# Side-chain chemistry of a minibinder against bacterial phosphoglycerate mutase

A protein surface crowded with charges poses a difficult problem for a binder, because every charged group that is covered must give up some of the water around it. The site considered here, on the glycolytic enzyme phosphoglycerate mutase from bacteria, mixes basic and acidic side chains with histidines and small nonpolar patches, many of them on loops.

Target sequence: MAAMRRLILLRHAKSAWPANTADRDRPLATRGHEAAPVMGRYLAEELLLPDLVLISPAKRTAETWELVKPMLPEKPPTHFEPRIYEARPERLLNVVQETEPEVRTLLMIGHNPGFEELAAKLVGHGDRYAAARMAQKYPTCGLAVIDFSIEDWRDLAPRSGRLDRFVTPASLGEGPDE

Starting design, a helical minibinder of 76 residues: SALLEFMKKYVKHIKNAKQMEQAFNIFWQIFQEALDEGDDAEAQEVLDTVQDMIDYNPQYRYSFMDRKQDLAHMLE

Predicted complex (target, then binder):
Amino acid sequence: MAAMRRLILLRHAKSAWPANTADRDRPLATRGHEAAPVMGRYLAEELLLPDLVLISPAKRTAETWELVKPMLPEKPPTHFEPRIYEARPERLLNVVQETEPEVRTLLMIGHNPGFEELAAKLVGHGDRYAAARMAQKYPTCGLAVIDFSIEDWRDLAPRSGRLDRFVTPASLGEGPDE
Amino acid sequence: SALLEFMKKYVKHIKNAKQMEQAFNIFWQIFQEALDEGDDAEAQEVLDTVQDMIDYNPQYRYSFMDRKQDLAHMLE
Repeated sequence: MAAMRRLILLRHAKSAWPANTADRDRPLATRGHEAAPVMGRYLAEELLLPDLVLISPAKRTAETWELVKPMLPEKPPTHFEPRIYEARPERLLNVVQETEPEVRTLLMIGHNPGFEELAAKLVGHGDRYAAARMAQKYPTCGLAVIDFSIEDWRDLAPRSGRLDRFVTPASLGEGPDE
Repeated sequence: SALLEFMKKYVKHIKNAKQMEQAFNIFWQIFQEALDEGDDAEAQEVLDTVQDMIDYNPQYRYSFMDRKQDLAHMLE
């Protein structure tokens, strides 16, 4: 049986734009506060349980995690990873490839366009309907699950990922995607 | 609006991140005013101009696209 590594990419929830606030410090909007727990419940119900969580240090990604975390049956090891903030897909790929081999399921919470571009570079096969939806729009709280037949994250290669699913608040009945 | 027409010319001359931030804040103000007045055509024109600004300055794409998408969703 080939080893499996699972990458879960969660784009932060819908953010507000209060006056005189730097981008890094933007909080979640009301809709973001409503959607993030839904995605947390989905992760728990589907047994999409990470061994490690890496989070961009932006306020909106931190708040997303604070709303997702209580829904999980156990609190996984969690670290803020500054390299995720405003990262190009190549930088994100390096972060994934540096992940310890003991981590089987990695959750990253971050931003577009880096996340949508990383997912596009990594997915080579899988659910075609999910791939088409992801290519059209990777909204806030968009959740991509990508599986790799590898024994070490350092062996992760472009187009080697199987897109297991792409889930959004709208696909779970929580209003239109944003 | 006269300010939006000025900004369309200004974005071609942006040289650094500070100017990108200042321009985006002005676009945000124009966008909010357009939405308040129900002027969806002007609001869309702001989004197109923000996209032009990003295209002229691709080194800042990863800093501003997330925000531009947030504004675009307010028109949907």

All structures and outcomes described here are computed predictions, and real binding may differ. Each variant is made from the best design so far and compared with it.

## Variant 1: D66N

Relative to the starting design, D66N is predicted to weaken the association with the target. Asp66, on the binder's fourth helix, forms salt bridges with target Arg11 and Arg60 and a hydrogen bond with His12. Asparagine has nearly the same shape but no charge, so lost attraction to the arginines is a likely cause, although the variant cannot be placed reliably on the target.

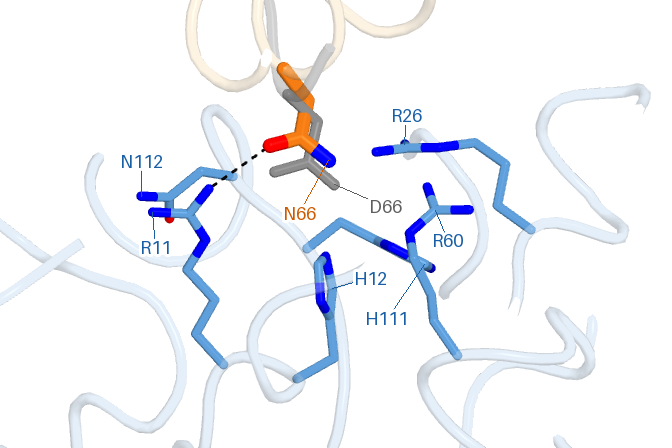
D66N, with the old side chain in gray, the new one in orange, and target Arg11, His12, Arg26, Arg60, His111 and Asn112 in blue. Only one of the repeated predictions is pictured each time, with dashes for its possible hydrogen bonds; a bond that most other predictions lack is treated as absent in the text.

## Variant 2: R67K

R67K is expected to weaken binding. The binder's Arg67, next along the helix, lies against target Trp17 and pairs with Asp23. Lysine retains the charge but lacks the flat guanidinium group, which may suit an aromatic ring and a carboxylate at once. Its own contacts are unknown, because the modelled complex is uncertain.

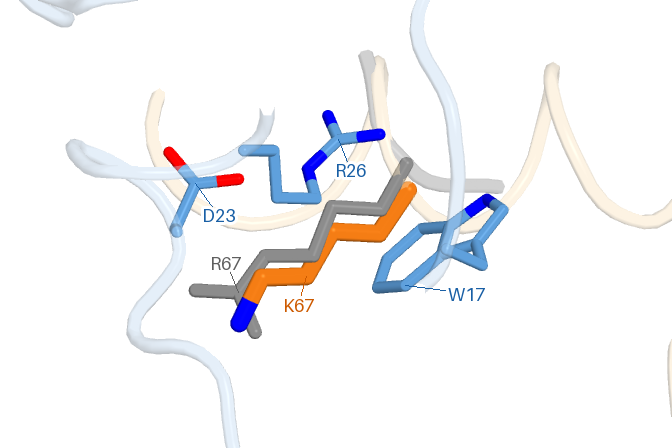
R67K beside target Trp17, Asp23 and Arg26.

## Variant 3: Y62Q

For predicted binding, Y62Q is strongly detrimental. Tyr62, early in the binder's fourth helix, rests against target Glu86 to Pro89, Pro113 and Gly114, and both touches and hydrogen-bonds to Glu117. No dependable arrangement emerges with glutamine, which can form hydrogen bonds but probably cannot replace the broad surface of the ring.

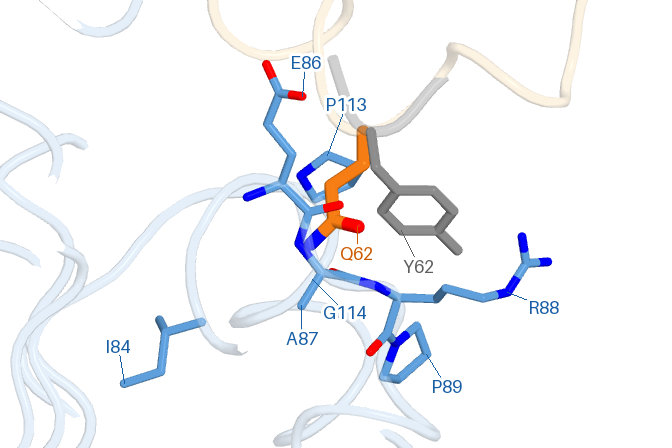
Y62Q laid onto the earlier design's pose, among target residues including Glu86, Arg88, Pro89 and Pro113.

## Variant 4: R61Y

R61Y leaves the modelled association essentially unaltered and is not carried forward. Binder Arg61, on the fourth helix, contacts target Pro113 and forms a salt bridge with Glu117. Tyrosine keeps the proline contact and hydrogen-bonds to the glutamate, which suggests that a positive charge is dispensable here.

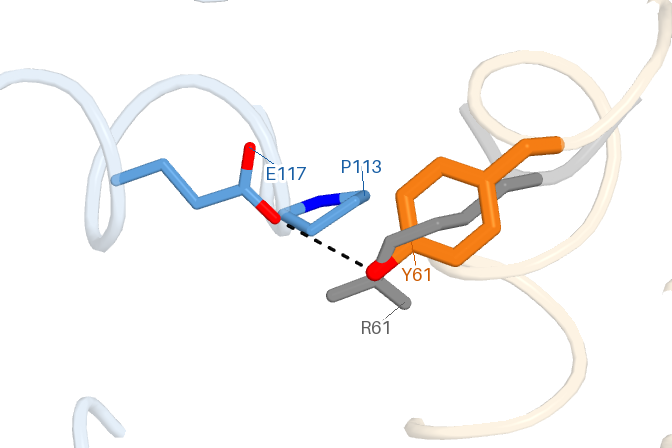
R61Y with target Pro113 and Glu117.

## Variant 5: F24Y

F24Y is expected to leave binding much as it is. On the binder's second helix, either ring lies against target Trp17, and the added hydroxyl finds no evident partner on the target. Phe24 is retained.

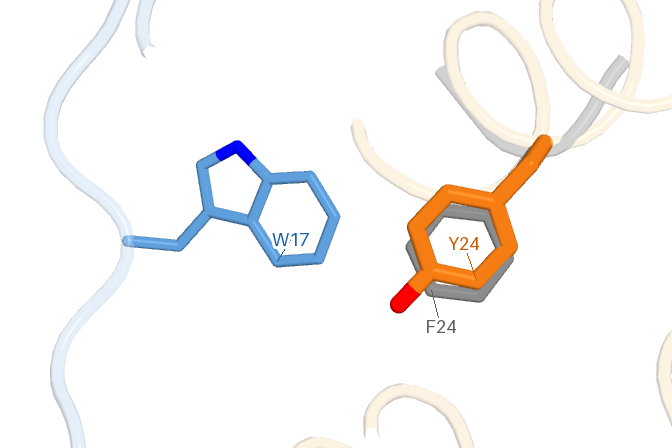
F24Y next to target Trp17.

## Variant 6: Y62D

For computed binding, Y62D is highly detrimental, and the binder's position on the target becomes uncertain. Aspartate removes the ring that lies against target Pro89 and Pro113 and would bring a negative charge near Glu86 and Glu117. Repulsion may contribute, but neutral glutamine also fares badly, so lost packing is the simpler common explanation.

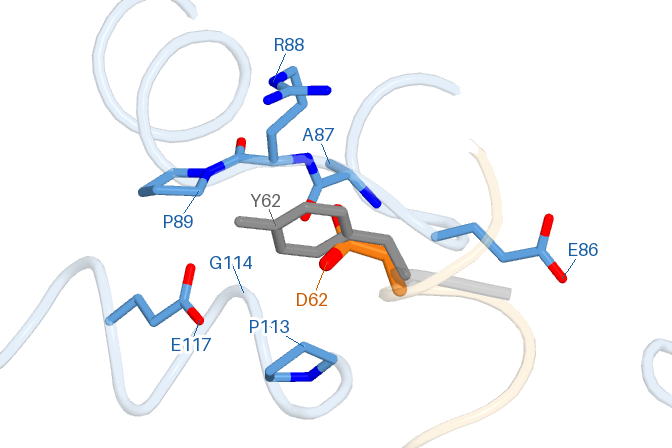
Y62D superimposed on the earlier design's pose, with target residues including Glu86, Pro89, Pro113 and Glu117.

## Variant 7: H73E

Relative to the starting design, H73E greatly strengthens the predicted association. His73, late in the binder's fourth helix, contacts target Lys137 and Glu178 and hydrogen-bonds to the latter's backbone. Glutamate changes partners, forming a salt bridge with target Arg11 and settling against Thr140, with hydrogen bonds to its side chain and backbone.

Binder Asp66 also gains a backbone hydrogen bond to target Arg11 and close contact with His12 and His111. A carboxylate well supplied with donors at position 73 may thus seat the helix more snugly. This variant becomes the best design so far, and H73E is carried forward.

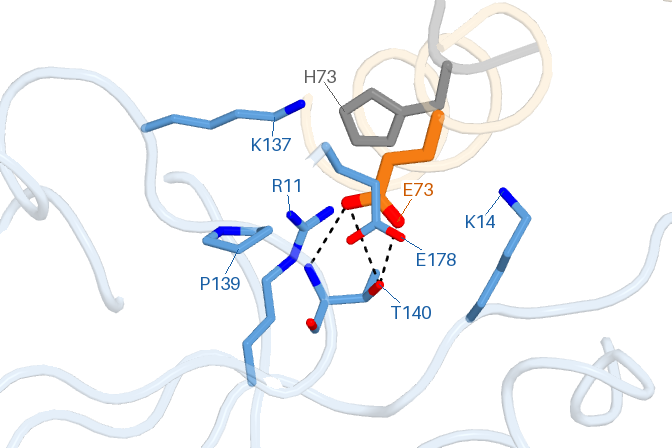
H73E with target Arg11, Lys14, Lys137, Pro139, Thr140 and Glu178.

## Variant 8: E76N

E76N is expected to weaken binding. Glu76, in the loop that ends the binder, forms a salt bridge with target Lys137, whereas the shorter, neutral asparagine makes no lasting contact. Binder Asp70 also loses its hydrogen bond to the backbone of target Ser15. The terminal charge pair may help to hold the preceding helix in place.

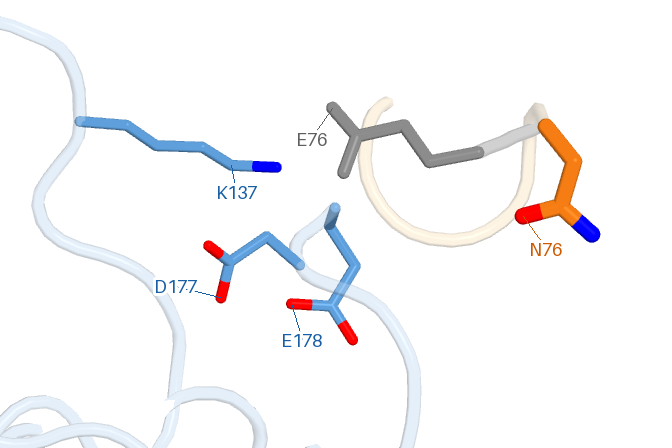
E76N near target Lys137, Asp177 and Glu178.

## Variant 9: S63A

For predicted binding, S63A is about neutral. Ser63, on the binder's fourth helix, hydrogen-bonds to target Glu86, which alanine only grazes. The bond appears to contribute little, perhaps because water can serve the glutamate equally well. Serine stays in the design.

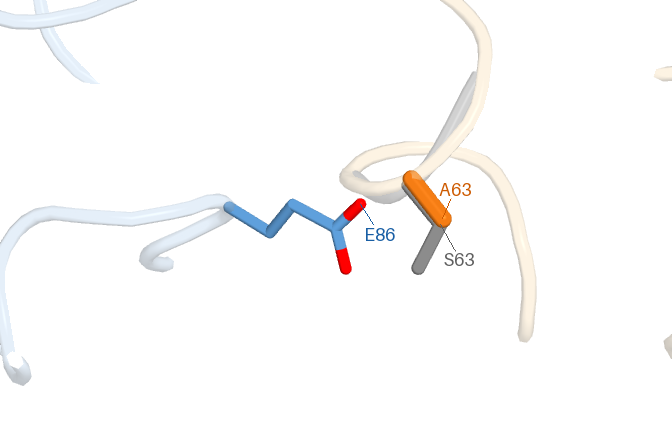
S63A beside target Glu86.

## Variant 10: L71Q

Compared with the best design so far, L71Q makes no clear difference to the computed association and is not adopted. Leu71, on the binder's fourth helix, leans on target Trp17, while glutamine only brushes Trp17 and Lys14. Binder Met74 gains contact with that lysine, so the leucine's contribution may be either small or compensated.

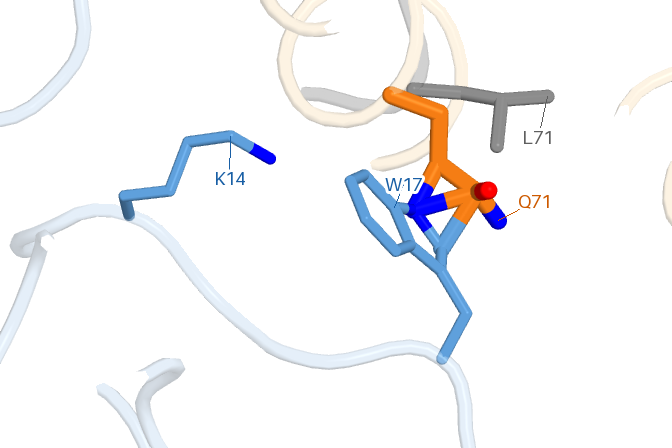
L71Q with target Lys14 and Trp17.

## Variant 11: E73Y

E73Y is expected to weaken binding greatly. Tyrosine gives up the glutamate's bonds to target Arg11 and Thr140 and lies against Glu178, much as histidine does. Binder Asp66 loses the contacts that accompany H73E, and a new hydrogen bond from binder Gln69 to Arg11 apparently cannot compensate. Both aromatic residues fall well short of glutamate, pointing to the carboxylate as the useful feature.

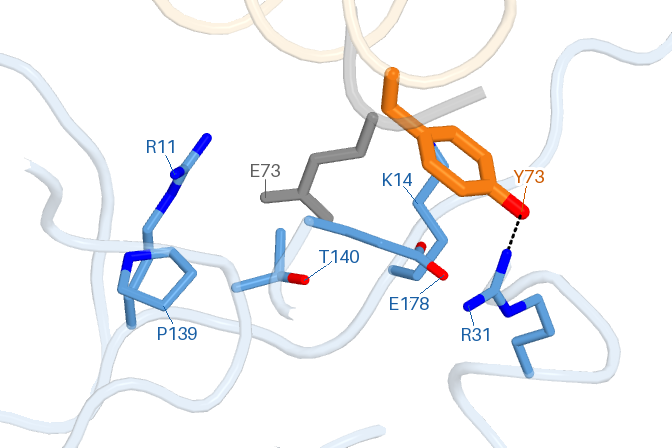
E73Y among target Arg11, Lys14, Arg31, Pro139, Thr140 and Glu178.

## Variant 12: M65T

For modelled binding, M65T is roughly neutral, and methionine is kept. Met65, on the binder's fourth helix, touches target Pro113, and the smaller threonine preserves that contact, while binder Gln69 gains a hydrogen bond to target Arg11. A modest nonpolar surface seems sufficient here.

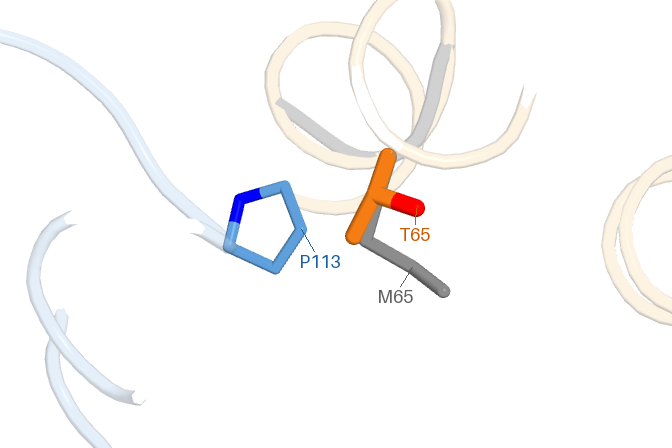
M65T next to target Pro113.

## Variant 13: Y62Q

Relative to the best design so far, which now carries Glu73, Y62Q sharply weakens the predicted association. Glutamine contacts target Glu86, Ala87, Arg88 and Pro113 but loses the tyrosine's hold on Pro89, Gly114 and Glu117. Binder Asp66 also loses its backbone bond to target Arg11 and its packing with His12 and His111, although binder Asp70 gains a salt bridge to Arg11. The ring appears to support the neighbouring polar contacts as well as making its own.

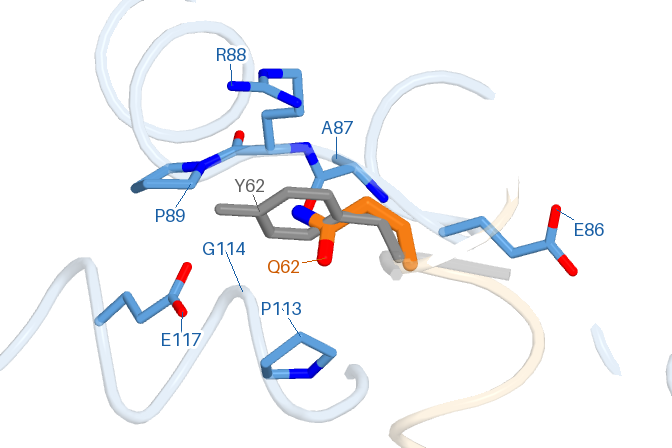
Y62Q with target Glu86 to Pro89, Pro113, Gly114 and Glu117.

## Variant 14: S63N

S63N is expected to leave binding about the same and is not taken forward. Asparagine keeps the hydrogen bond to target Glu86 and adds some packing against it. Since serine, alanine and asparagine perform alike, this binder position seems tolerant of small, uncharged side chains.

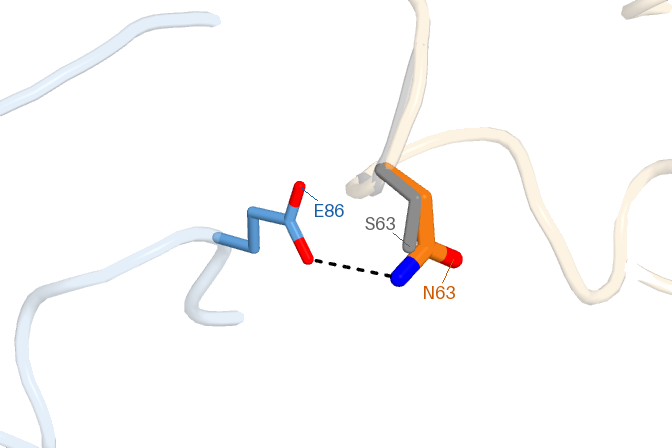
S63N beside target Glu86.

## Variant 15: D66N

With Glu73 in the binder, D66N is severely detrimental to predicted binding. Asp66 now centres a network of salt bridges to target Arg11 and Arg60 and hydrogen bonds to His12, His111 and the backbone of Asn112. Asparagine makes only glancing contacts in this pocket.

Binder Asp70 gains a salt bridge with Arg11 but loses its hydrogen bonds to target Ser15, and Glu73 loses its bond to the backbone of target Thr140. The setback in both backgrounds suggests that the pocket needs the negative charge itself.

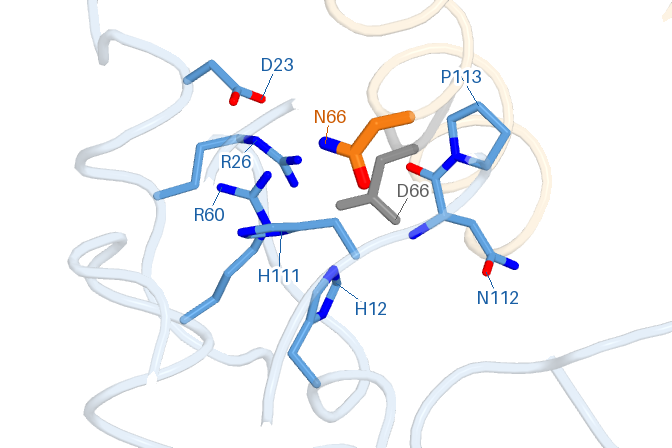
D66N among target residues including His12, Arg26, Arg60, His111 and Asn112.

## Variant 16: M65R

Against the best design so far, M65R greatly weakens the computed association. Arginine keeps the methionine's contact with target Pro113 and adds a salt bridge to Glu116, while binder Arg67 and Glu73 gain salt bridges to target Glu86 and Lys14, respectively. However, binder Asp66 loses its backbone bond to target Arg11, its packing with His12 and its hydrogen bond to His111. Since threonine is tolerated, the long, cationic side chain probably unsettles the adjacent aspartate, at a cost that the new charge pairs cannot repay.

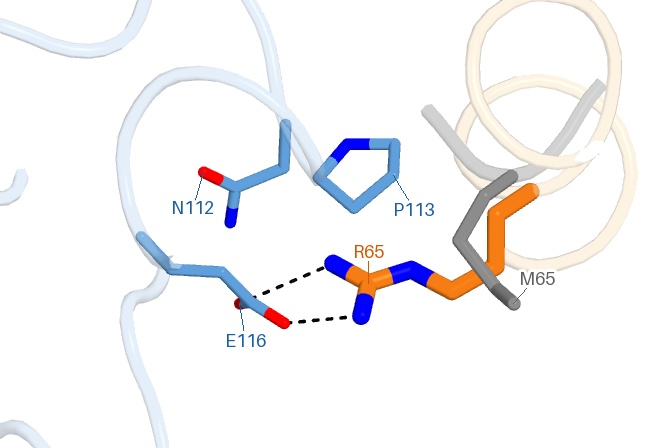
M65R with target Asn112, Pro113 and Glu116.

## Variant 17: R67Y

R67Y is expected to weaken binding by a large margin. Tyrosine still meets target Trp17 and also touches Arg26, but the arginine's salt bridge to Asp23 disappears. Binder Leu71 loses contact with Trp17, and binder Asp70 loses its bond to the target Ser15 backbone while gaining a salt bridge to Arg11. Lysine offers charge and tyrosine a flat surface, and the shortfall of each suggests that this position benefits from both together.

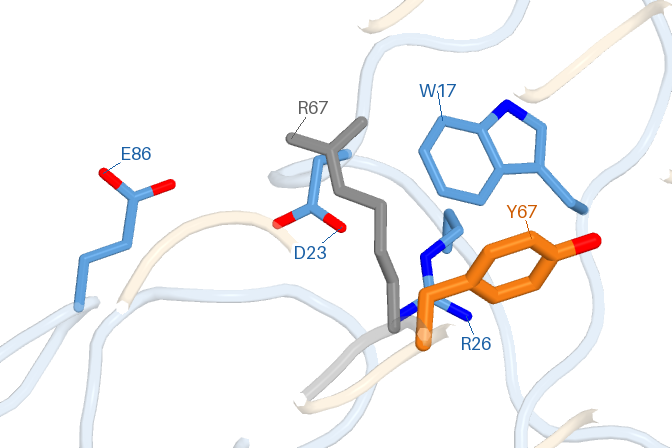
R67Y near target Trp17, Asp23, Arg26 and Glu86.

## Variant 18: M74D

For predicted binding, M74D is beneficial. Met74, near the end of the binder's fourth helix, only skims target Lys14 and Trp17. Aspartate forms salt bridges with target Lys14 and Arg31, and binder Glu73 gains a backbone hydrogen bond to Arg31. The gain plausibly comes from replacing a little-used nonpolar group with a charge that complements its basic neighbours. The mutation is kept.

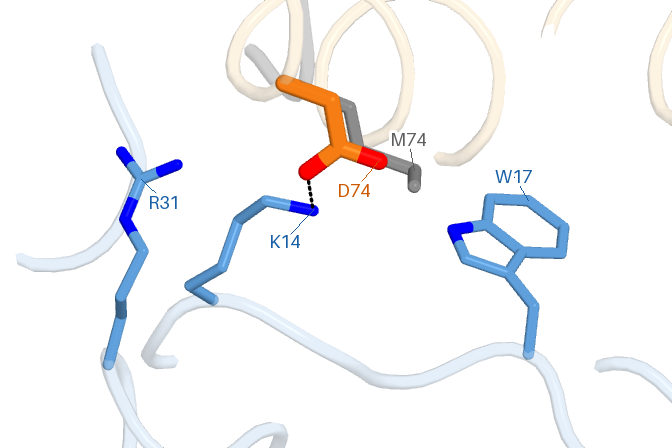
M74D with target Lys14, Trp17 and Arg31.

## The design with H73E and M74D

The best design overall carries H73E and M74D. It is predicted to bind far better than the starting design, and its interface is modelled with confidence.

Final sequence: SALLEFMKKYVKHIKNAKQMEQAFNIFWQIFQEALDEGDDAEAQEVLDTVQDMIDYNPQYRYSFMDRKQDLAEDLE

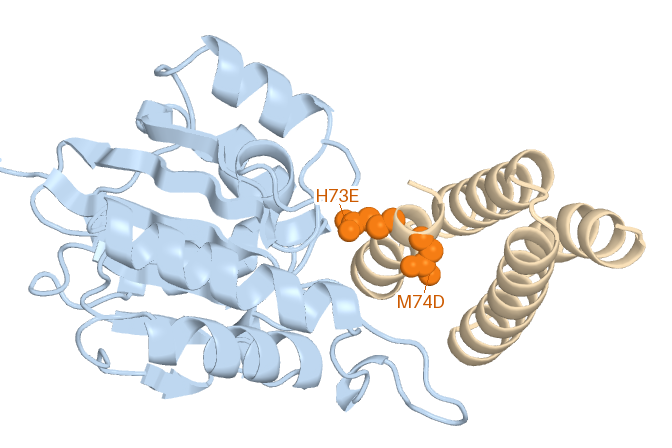
The whole final complex, with the target in pale blue, the binder in pale orange, and the side chains changed by H73E and M74D as orange spheres.

## What this target wants from a binder

The predictions favor a helix that presents acidic side chains to the target's basic residues. Binder Asp66 occupies the pocket formed by target Arg11, His12, Arg60 and His111. Further along the binder, Glu73 engages target Arg11 and Thr140, Asp74 pairs with target Lys14 and Arg31, and the terminal Glu76 reaches target Lys137. Binder Asp70 pairs with target Lys14 and Arg26, although no variant tests it directly.

The predictions also favor tyrosine at binder position 62, against target Pro89, Pro113 and Glu117, and arginine at 67, against target Trp17 and Asp23. Binder Phe24, Trp28 and Leu71 add nonpolar contact with that tryptophan. Positions 24, 61, 63 and 71 tolerate the substitutions examined, and position 65 accepts methionine or threonine.

On this computed evidence, the changes to avoid are removing the negative charge at binder position 66, 73 or 76, replacing the ring at 62 with a smaller polar group, exchanging Arg67 for lysine or tyrosine, and placing arginine at 65. An added salt bridge appears worthwhile only when the network around Asp66 remains intact.